# Side-chain replacements at the interface of a nanobody with a DUF4404 protein

The target is a DUF4404 family protein from Lysobacter.

Target sequence: MPLSRERLEAELTALEAQLPQIEDGSDRHDVLAAFARVANPVLDQAAPEDYAYAVDRVQAMLAARGLVLEDDGVG

Starting nanobody (numbered sequentially, not by an antibody scheme): QLQLVESGGGLVQAGGSLRLSCTASGSTRWMGWFRQGPGKEREFVASIFVSDGSTYYVDSVKGRFTISRDNAKNTLYLQMNSLKSEDTAVYYCAAVGQLGGLLTKHWGKGTRVTVSS

A model of the two together, with the target as the first chain:
């Protein structure tokens, strides 16, 4: 059963909170793989109408820390 | 890098039909259509999950638009029937693929649809 929007927001917030520790524990190339192991299960649980938003949120977290280029999508 | 190429846009009279296509250059897990009308924010239209073919539509297009995918050609379609003037927009293909194991969303450049009254 997919996550409600409210629970999805909570999981995304938790992912964002984990990212600094993953960054500290990995070199730059390993950060994306390490983060994917925790982020992808959250994304897979998003409801269909929320999936694109959830992926955008994860990309934005990484972009804010300089780990990927910023997506040009409008929220 | 995943690339998305849309086609099929054009001018059509209200009540008419149009089919949009989007070909992806690589593996995808999710594909969808968004649109941006004049002076409006980009909005979700429809999506399909590649693994099980499940689909979702925004309410305003339900019953009029059909999303589908040809897995062999890695091509997404949007069949738009009973078009209305409010459907006028640039339609963007979007897809989720992988970069370093992480799911990432990618955008096409868009194809313009104009519905004349």

All structures are computer models, and every effect on binding is predicted by assessing those models rather than measured.

## Contacts along the target's helices

Following Trp30→Leu + Val96→Met, the complex is predicted to be less stable. In the starting design, which is the first reference, binder Trp30 rests against target Tyr51 and Ala52, and binder Val96 against target Tyr51 and Val55. The variant cannot be placed reliably on the target, so its contacts are unknown. Trading a broad ring and a compact side chain for more flexible ones may spoil the fit around Tyr51, but neither replacement can be blamed alone. Both are dropped.

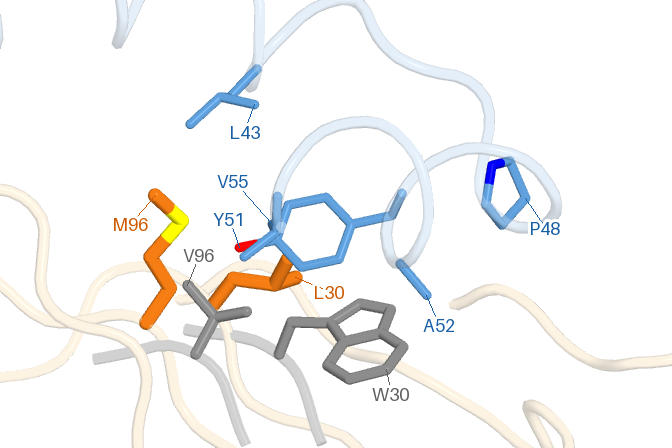
Trp30→Leu + Val96→Met near target Tyr51, Ala52 and Val55, with old side chains in gray, new ones in orange and target residues in blue. Throughout, dashed lines are the polar contacts of just the one model drawn; some don't hold up in repeat predictions, and the text doesn't count them.

Once Lys105→Leu is made, the binder is expected to grip the target more tightly than the reference does. This CDR3 lysine forms a salt bridge with target Asp56. Leucine gives that up and instead lies against target Ala52, Val55 and Asp56, keeping the backbone hydrogen bond to target Gln59. Nearby, binder Leu102 shifts from target Val58 to Leu69, and binder Leu103 gains target Val55 while losing a backbone hydrogen bond to target Asn40. Covering this partly nonpolar helix face appears to be worth more than the charge pair. The variant becomes the reference.

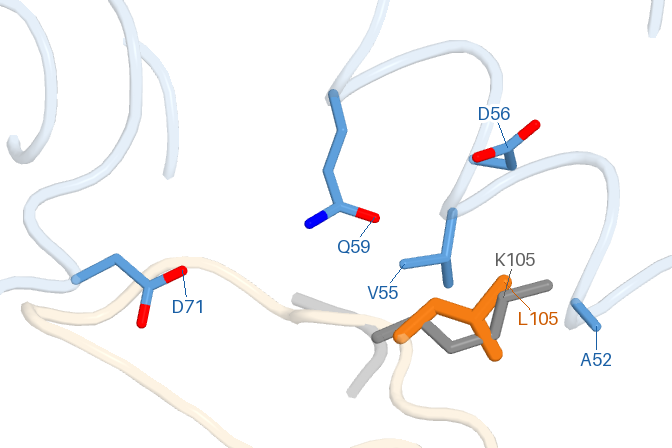
Lys105→Leu beside target Ala52, Val55, Asp56 and Gln59.

Phe49→Tyr + Leu102→Ile amounts to a predicted improvement. In CDR2, Phe49 sits against target Pro48 and Tyr51, whereas tyrosine only grazes these and Ala46. At binder position 102, isoleucine keeps target Ala36 and Leu62 and exchanges Leu69 for Leu32. Its branching may suit that hydrophobic patch better, although the two effects cannot be separated. Both replacements are carried forward.

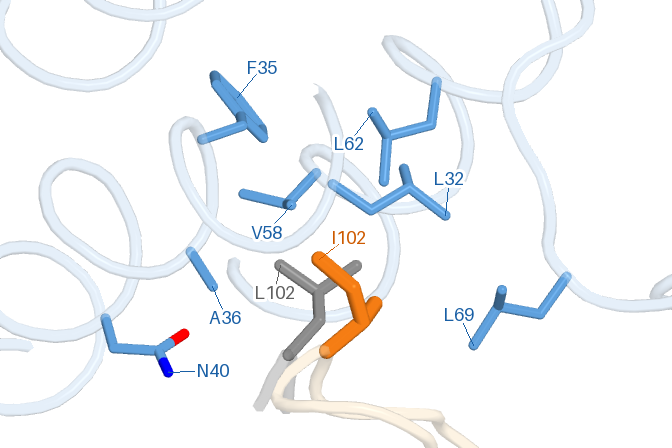
Leu102→Ile among target Leu32, Ala36, Leu62 and Leu69.

After Ile102→Lys, the modelled complex is far less stable. Isoleucine nestles among target Leu32, Ala36 and Leu62, while the lysine variant yields no trustworthy binding arrangement. The likely cause is the cost of stripping water from a charged group to place it among nonpolar side chains. Ile102 stays.

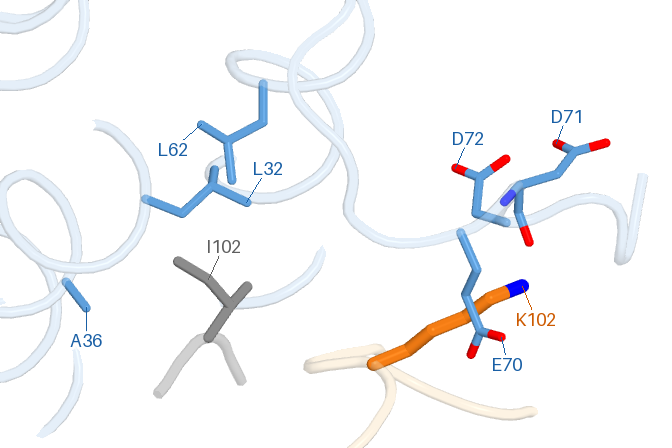
Ile102→Lys laid onto the earlier design's pose, near target Leu32, Ala36 and Leu62.

With Leu105→Ile, the binder is predicted to hold the target more loosely than the reference does. Both isomers touch target Ala52 and Asp56 and make the backbone hydrogen bond to Gln59. Isoleucine also reaches target Val55, which leucine no longer does in the current reference. The contacts therefore do not explain the loss, and Leu105 is retained.

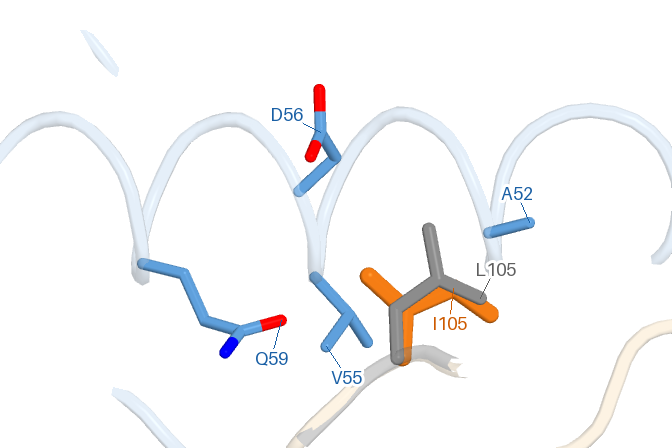
Leu105→Ile against target Ala52, Val55, Asp56 and Gln59.

## CDR3 and the target's acidic surfaces

For Tyr56→Leu + Leu99→Arg, the prediction is a large setback. Leucine at binder position 56 keeps the tyrosine's contact with target Pro48 and adds Glu49. Meanwhile binder Phe44 loses target Glu49, and binder Tyr49 settles against target Tyr51. Arginine at binder position 99 stays on target Leu69 and moves from Glu70 to Asp71, without forming a salt bridge to either. The lost aromatic ring or the unpaired charge could be responsible. Neither replacement is kept.

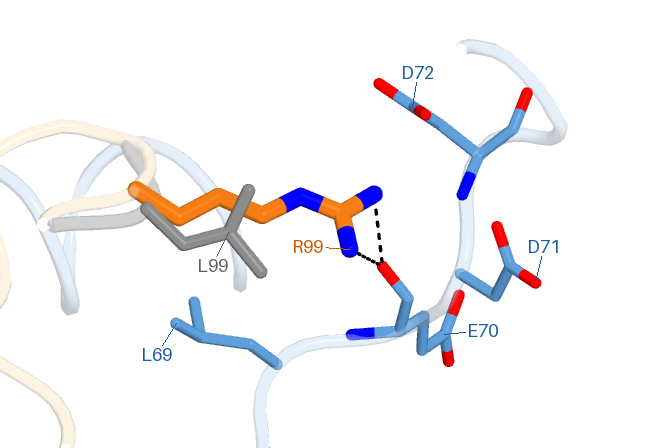
Leu99→Arg beside target Leu69, Glu70, Asp71 and Asp72.

Following Leu103→Arg, the complex is computed to be more stable. Leucine touches only target Leu43 and Val55. Arginine preserves both contacts and adds packing against target Asn40, a salt bridge with Asp44 and a hydrogen bond to Tyr51. Binder Arg29 loses its own bridge to that aspartate, and binder Thr104 gains contact with target Gln59. The site seems to suit a long side chain whose stem covers nonpolar surface while its tip reaches polar partners. This variant is the new reference.

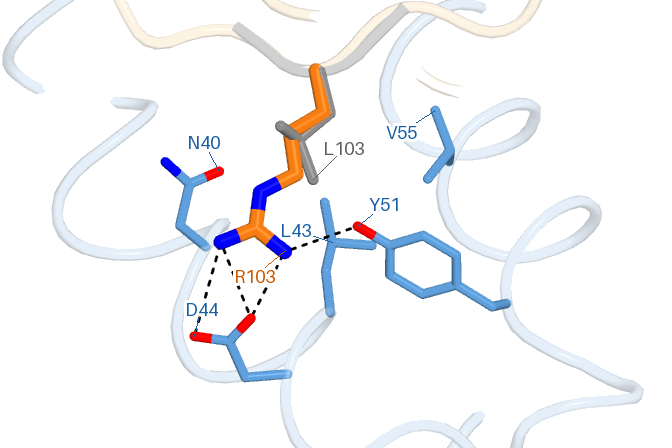
Leu103→Arg among target Asn40, Leu43, Asp44, Tyr51 and Val55.

Once Leu105→Lys is made, the predicted grip is far looser than that of the reference. The restored lysine recovers its salt bridge with target Asp56, lies along Ala52, Val55 and Asp56, and keeps the backbone bond to Gln59. None of leucine's partners is lost, so contacts alone do not account for the drop. Plausibly, the salt bridge fails to repay the cost of partly burying a charge. Leucine remains.

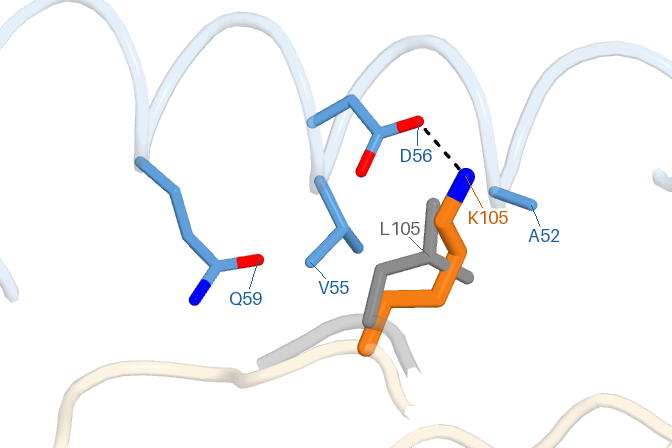
Leu105→Lys next to target Ala52, Val55, Asp56 and Gln59.

Leu99→Ala comes out as a neutral change in predicted binding. Leucine leans on Leu69 in a target loop, whereas alanine only brushes target Leu69 and Asp72. Since most of the side chain can go without evident cost, this contact probably contributes little. The reference keeps Leu99.

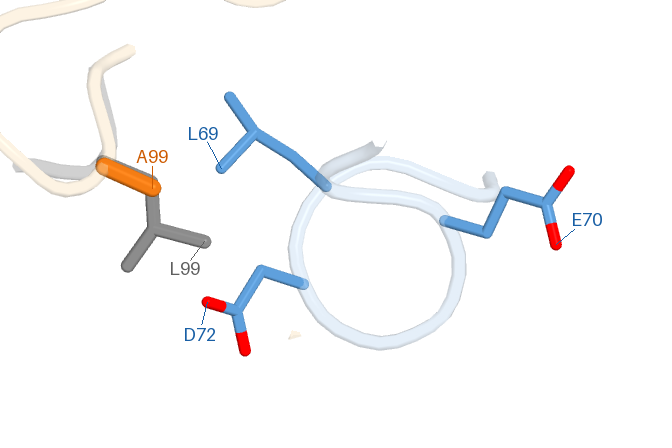
Leu99→Ala near target Leu69, Glu70 and Asp72.

After Gly97→Asn, the modelled complex is about equally stable. Neither residue makes a lasting contact with the target, and although binder Arg103 loses touch with target Val55, the loop appears to accommodate the added side chain. The replacement is not adopted.

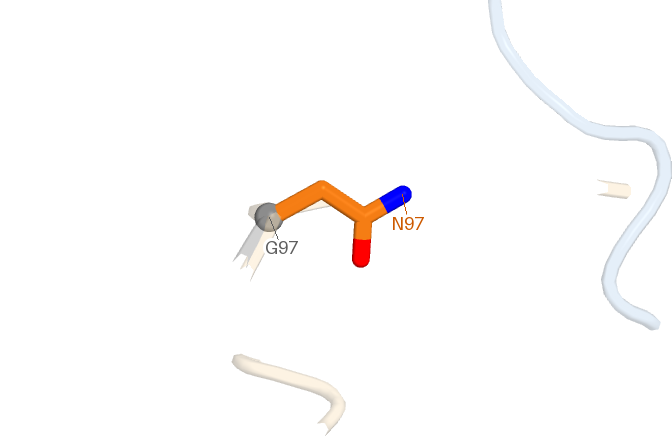
Gly97→Asn, with no target residue close enough to be drawn.

## Around target Asp44 and Gln59

With Arg103→Tyr, the binder is expected to grip about as tightly as the reference does. Tyrosine lies against target Asn40, Leu43, Asp44, Tyr51 and Val55, and a hydrogen bond to Asp44 takes the place of arginine's salt bridge. Binder Arg29 picks up the salt bridge with target Asp44 and the hydrogen bond to target Tyr51. A large side chain with a polar tip thus seems adequate without a charge, at least with Arg29 nearby. Arg103 stays in the reference.

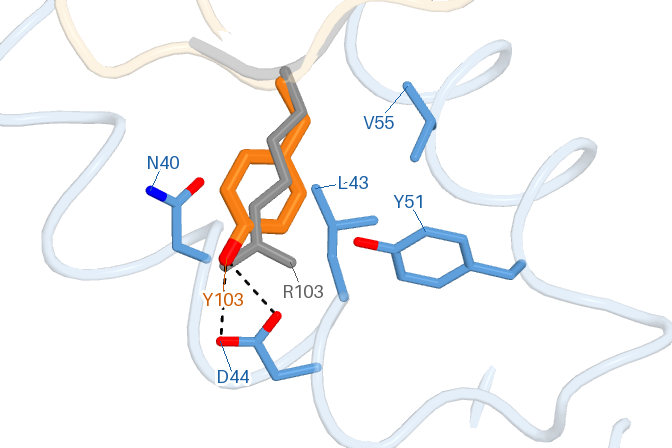
Arg103→Tyr among target Asn40, Leu43, Asp44, Tyr51 and Val55.

Arg103→Phe is a predicted setback. Phenylalanine covers the same target residues as tyrosine, and binder Arg29 again takes over the polar links to target Asp44 and Tyr51. The ring, however, offers no hydrogen bond to Asp44, and binder Thr104 loses contact with target Gln59. Because phenylalanine differs from tyrosine only by a hydroxyl, the comparison suggests that a direct polar link from position 103 to the aspartate matters. The reference is unchanged.

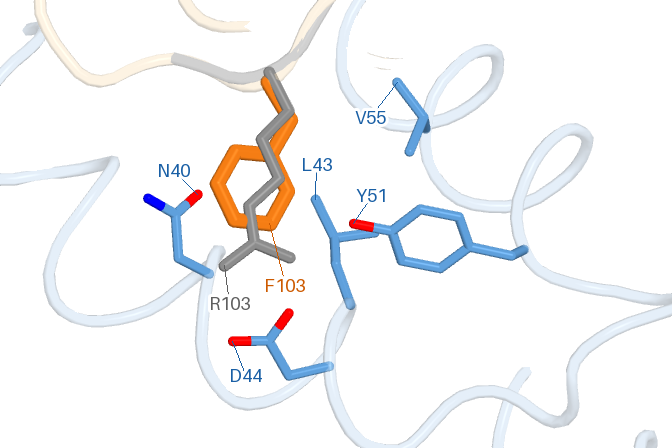
Arg103→Phe beside target Asn40, Leu43, Asp44, Tyr51 and Val55.

Following Thr104→Ala, the complex is predicted to be much less stable. Alanine still touches target Gln59, as threonine does, but both binder neighbors lose a contact: Arg103 with target Val55, and Leu105 with target Asp56. Threonine may help hold this stretch of CDR3 in shape, a role that its own modest contact would not reveal. It is retained.

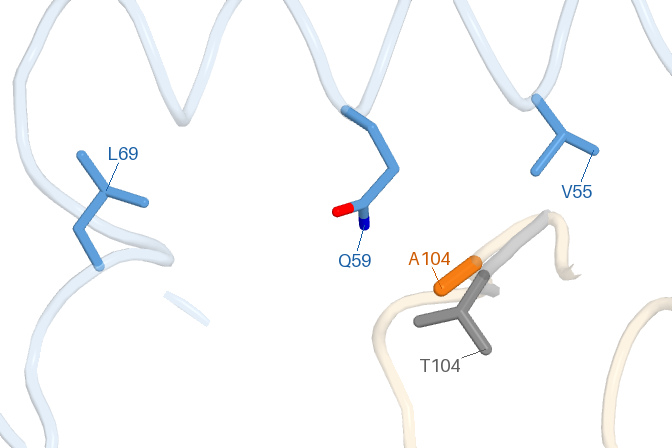
Thr104→Ala near target Val55, Gln59 and Leu69.

## CDR2 and the end of CDR3

Once Tyr49→Phe + Leu105→Lys is made, the binder is computed to grip far more loosely than the reference. Phenylalanine keeps target Pro48 and adds Tyr51. Lysine pairs with target Asp56 and retains the backbone bond to Gln59 but leaves Ala52, while binder Thor104 moves from target Gln59 to Leu69. The lysine alone already causes a large predicted loss, so this variant says little about position 49. Both replacements are discarded.

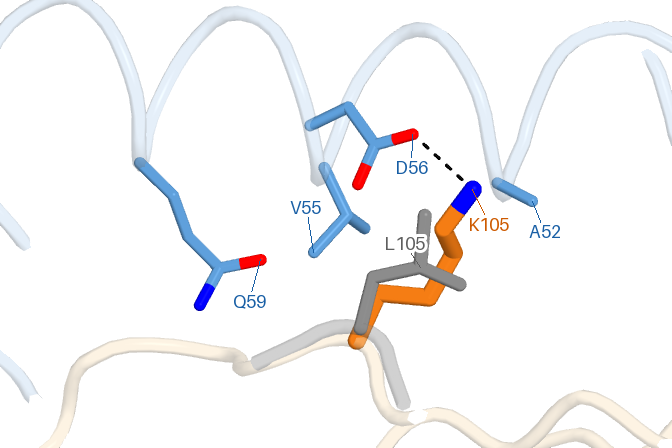
Leu105→Lys against target Ala52, Val55, Asp56 and Gln59.

For Ile102→Leu + Leu105→Phe, the computed result is a major setback. Leu102 keeps target Ala36 and Leu62 and gains Val58, but loses Leu32 and Leu69. Phe105 lies on target Tyr51, Ala52 and Val55, giving up Asp56 and the backbone bond to Gln59. Binder Trp30 and Val96 lose target Ala52 and Val55, respectively, and binder Arg103 trades its hydrogen bond to target Tyr51 for a backbone bond to Asn40. The bulky ring may crowd its neighbors, though its effect is not isolated. The reference stands.

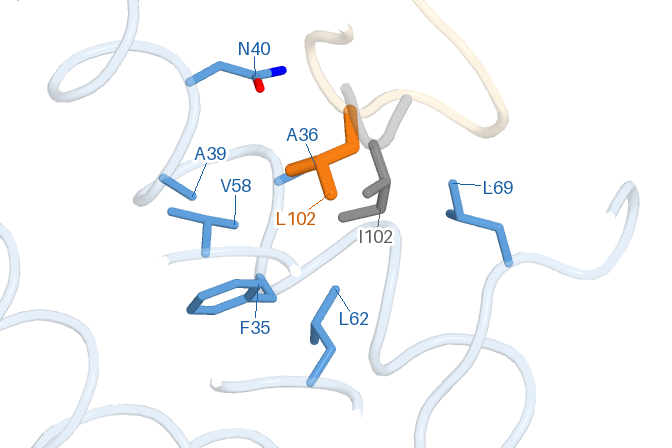
Ile102→Leu among target Ala36, Val58, Leu62 and Leu69.

After Tyr49→Phe + Arg103→Leu, the modelled complex is far less stable. Binder residue 49 shifts from target Pro48 to Tyr51. Leu103 retains target Leu43 and Val55 but lacks arginine's contact with Asn40 and its polar links to Asp44 and Tyr51. This agrees with the earlier advantage of arginine over leucine, although phenylalanine may add to the loss. Neither is carried forward.

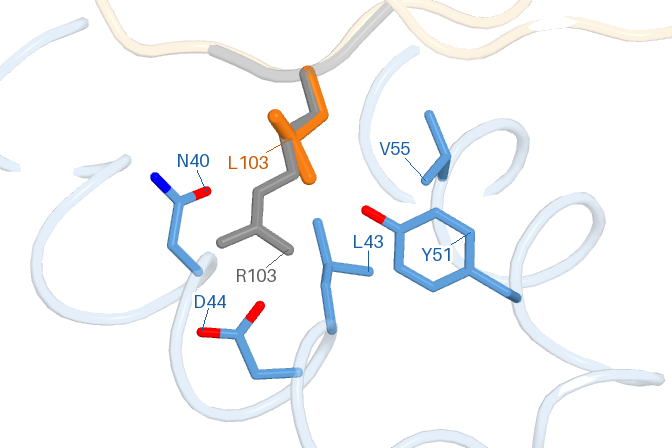
Arg103→Leu near target Asn40, Leu43, Asp44, Tyr51 and Val55.

With Ile102→Leu + Leu105→Lys, the expected hold on the target is much weaker than that of the reference. Where isoleucine spans target Leu32, Ala36, Leu62 and Leu69, leucine meets only Leu62. Lys105 keeps its predecessor's contacts and adds target Val55 and the Asp56 salt bridge, while binder Thor104 loses target Gln59. Poorer coverage of the hydrophobic patch may compound the penalty seen with lysine alone. The variant is set aside.

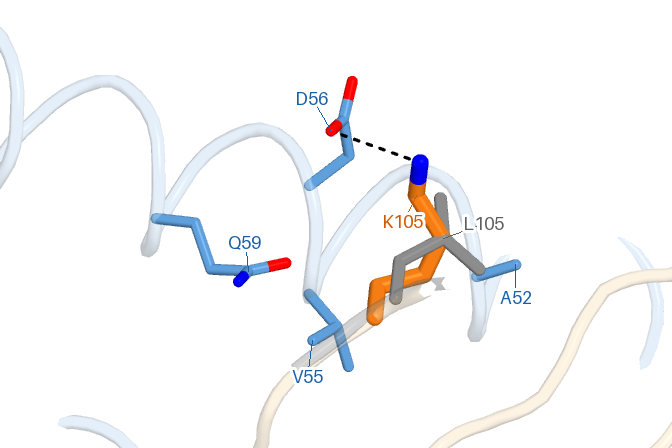
Leu105→Lys beside target Ala52, Val55, Asp56 and Gln59.

Arg103→Ser is predicted to be a large setback. Serine touches only target Val55, forfeiting the packing against Asn40 and Leu43, the salt bridge with Asp44 and the hydrogen bond to Tyr51. Set beside the tyrosine variant, this suggests that a hydroxyl helps here only on a side chain long enough to span the site. Arginine is kept.

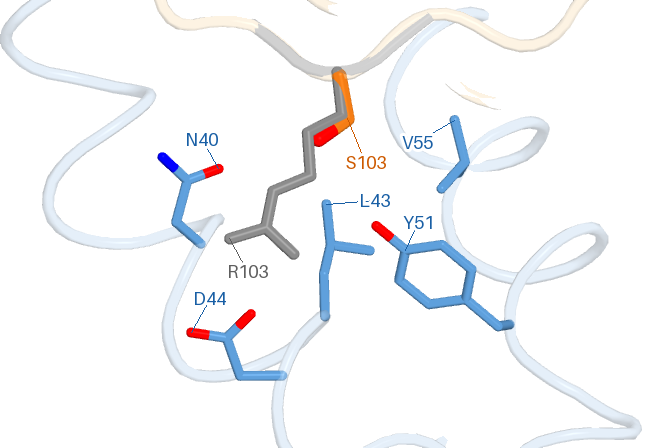
Arg103→Ser with target Asn40, Leu43, Asp44, Tyr51 and Val55.

Following Thr104→Glu, the complex is computed to be less stable. Glutamate maintains the contact with target Gln59, but binder Arg103 loses target Val55, as it does in the alanine variant. That loss also occurs harmlessly with Gly97→Asn, so it is not a sufficient explanation. Both replacements at 104 remove threonine's hydroxyl and its branch next to the backbone, either of which might support the loop. Thr104 remains.

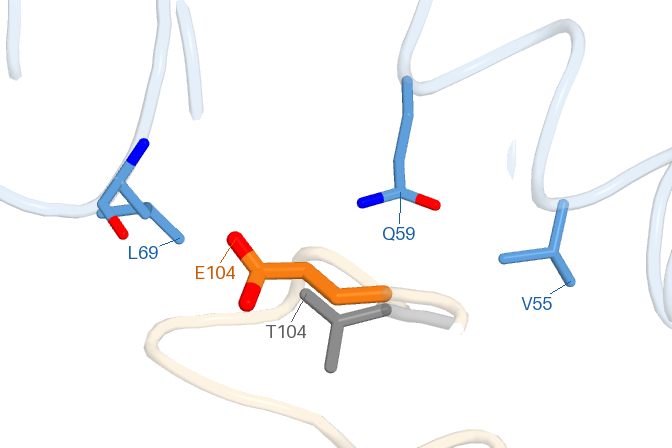
Thr104→Glu near target Val55, Gln59 and Leu69.

## The interface as a whole

The best design overall carries Phe49→Tyr + Leu102→Ile + Leu103→Arg + Lys105→Leu. It is predicted to bind far better than the starting nanobody, and its interface is modelled with confidence.

Final sequence: QLQLVESGGGLVQAGGSLRLSCTASGSTRWMGWFRQGPGKEREFVASIYVSDGSTYYVDSVKGRFTISRDNAKNTLYLQMNSLKSEDTAVYYCAAVGQLGGIRTLHWGKGTRVTVSS

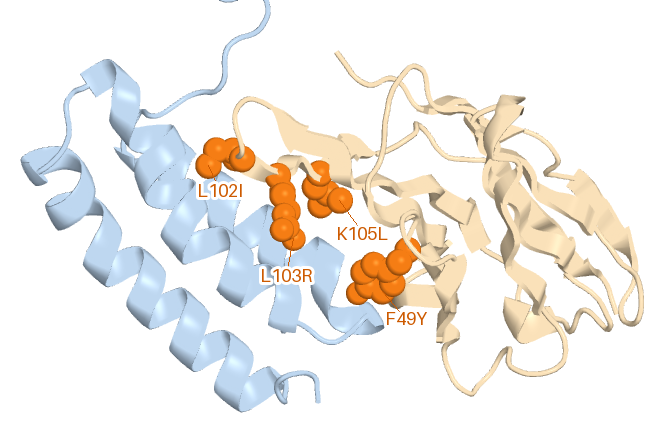
The whole final complex, with the target in pale blue, the binder in pale orange and the side chains that differ from the start as orange spheres.

The predictions favor a binder whose CDR3 positions 102 to 105 match the target's helical surface. Position 102 calls for a nonpolar side chain against target Leu32, Ala36, Leu62 and Leu69. Isoleucine serves well, although its advantage over leucine is never separated from other replacements. Position 103 does best with a large, polar-tipped residue, arginine or tyrosine, that covers target Leu43 and Val55 and bonds to Asp44. Threonine is preferred at 104, and leucine at 105, where it covers target Ala52 and Asp56 while its backbone bonds to Gln59.

Around this core, binder Trp30 and Val96 meet target Tyr51, Ala52 and Val55, and binder Tyr49 and Tyr56 meet target Pro48. These appear worth preserving, though the evidence comes only from paired replacements. Binder positions 97 and 99 tolerate asparagine and alanine, respectively, without gain. The predictions argue against lysine at 102, short or purely nonpolar side chains at 103, and alanine or glutamate at 104. At 105 they disfavor isoleucine, possibly phenylalanine, and lysine, even though it forms a salt bridge with the target.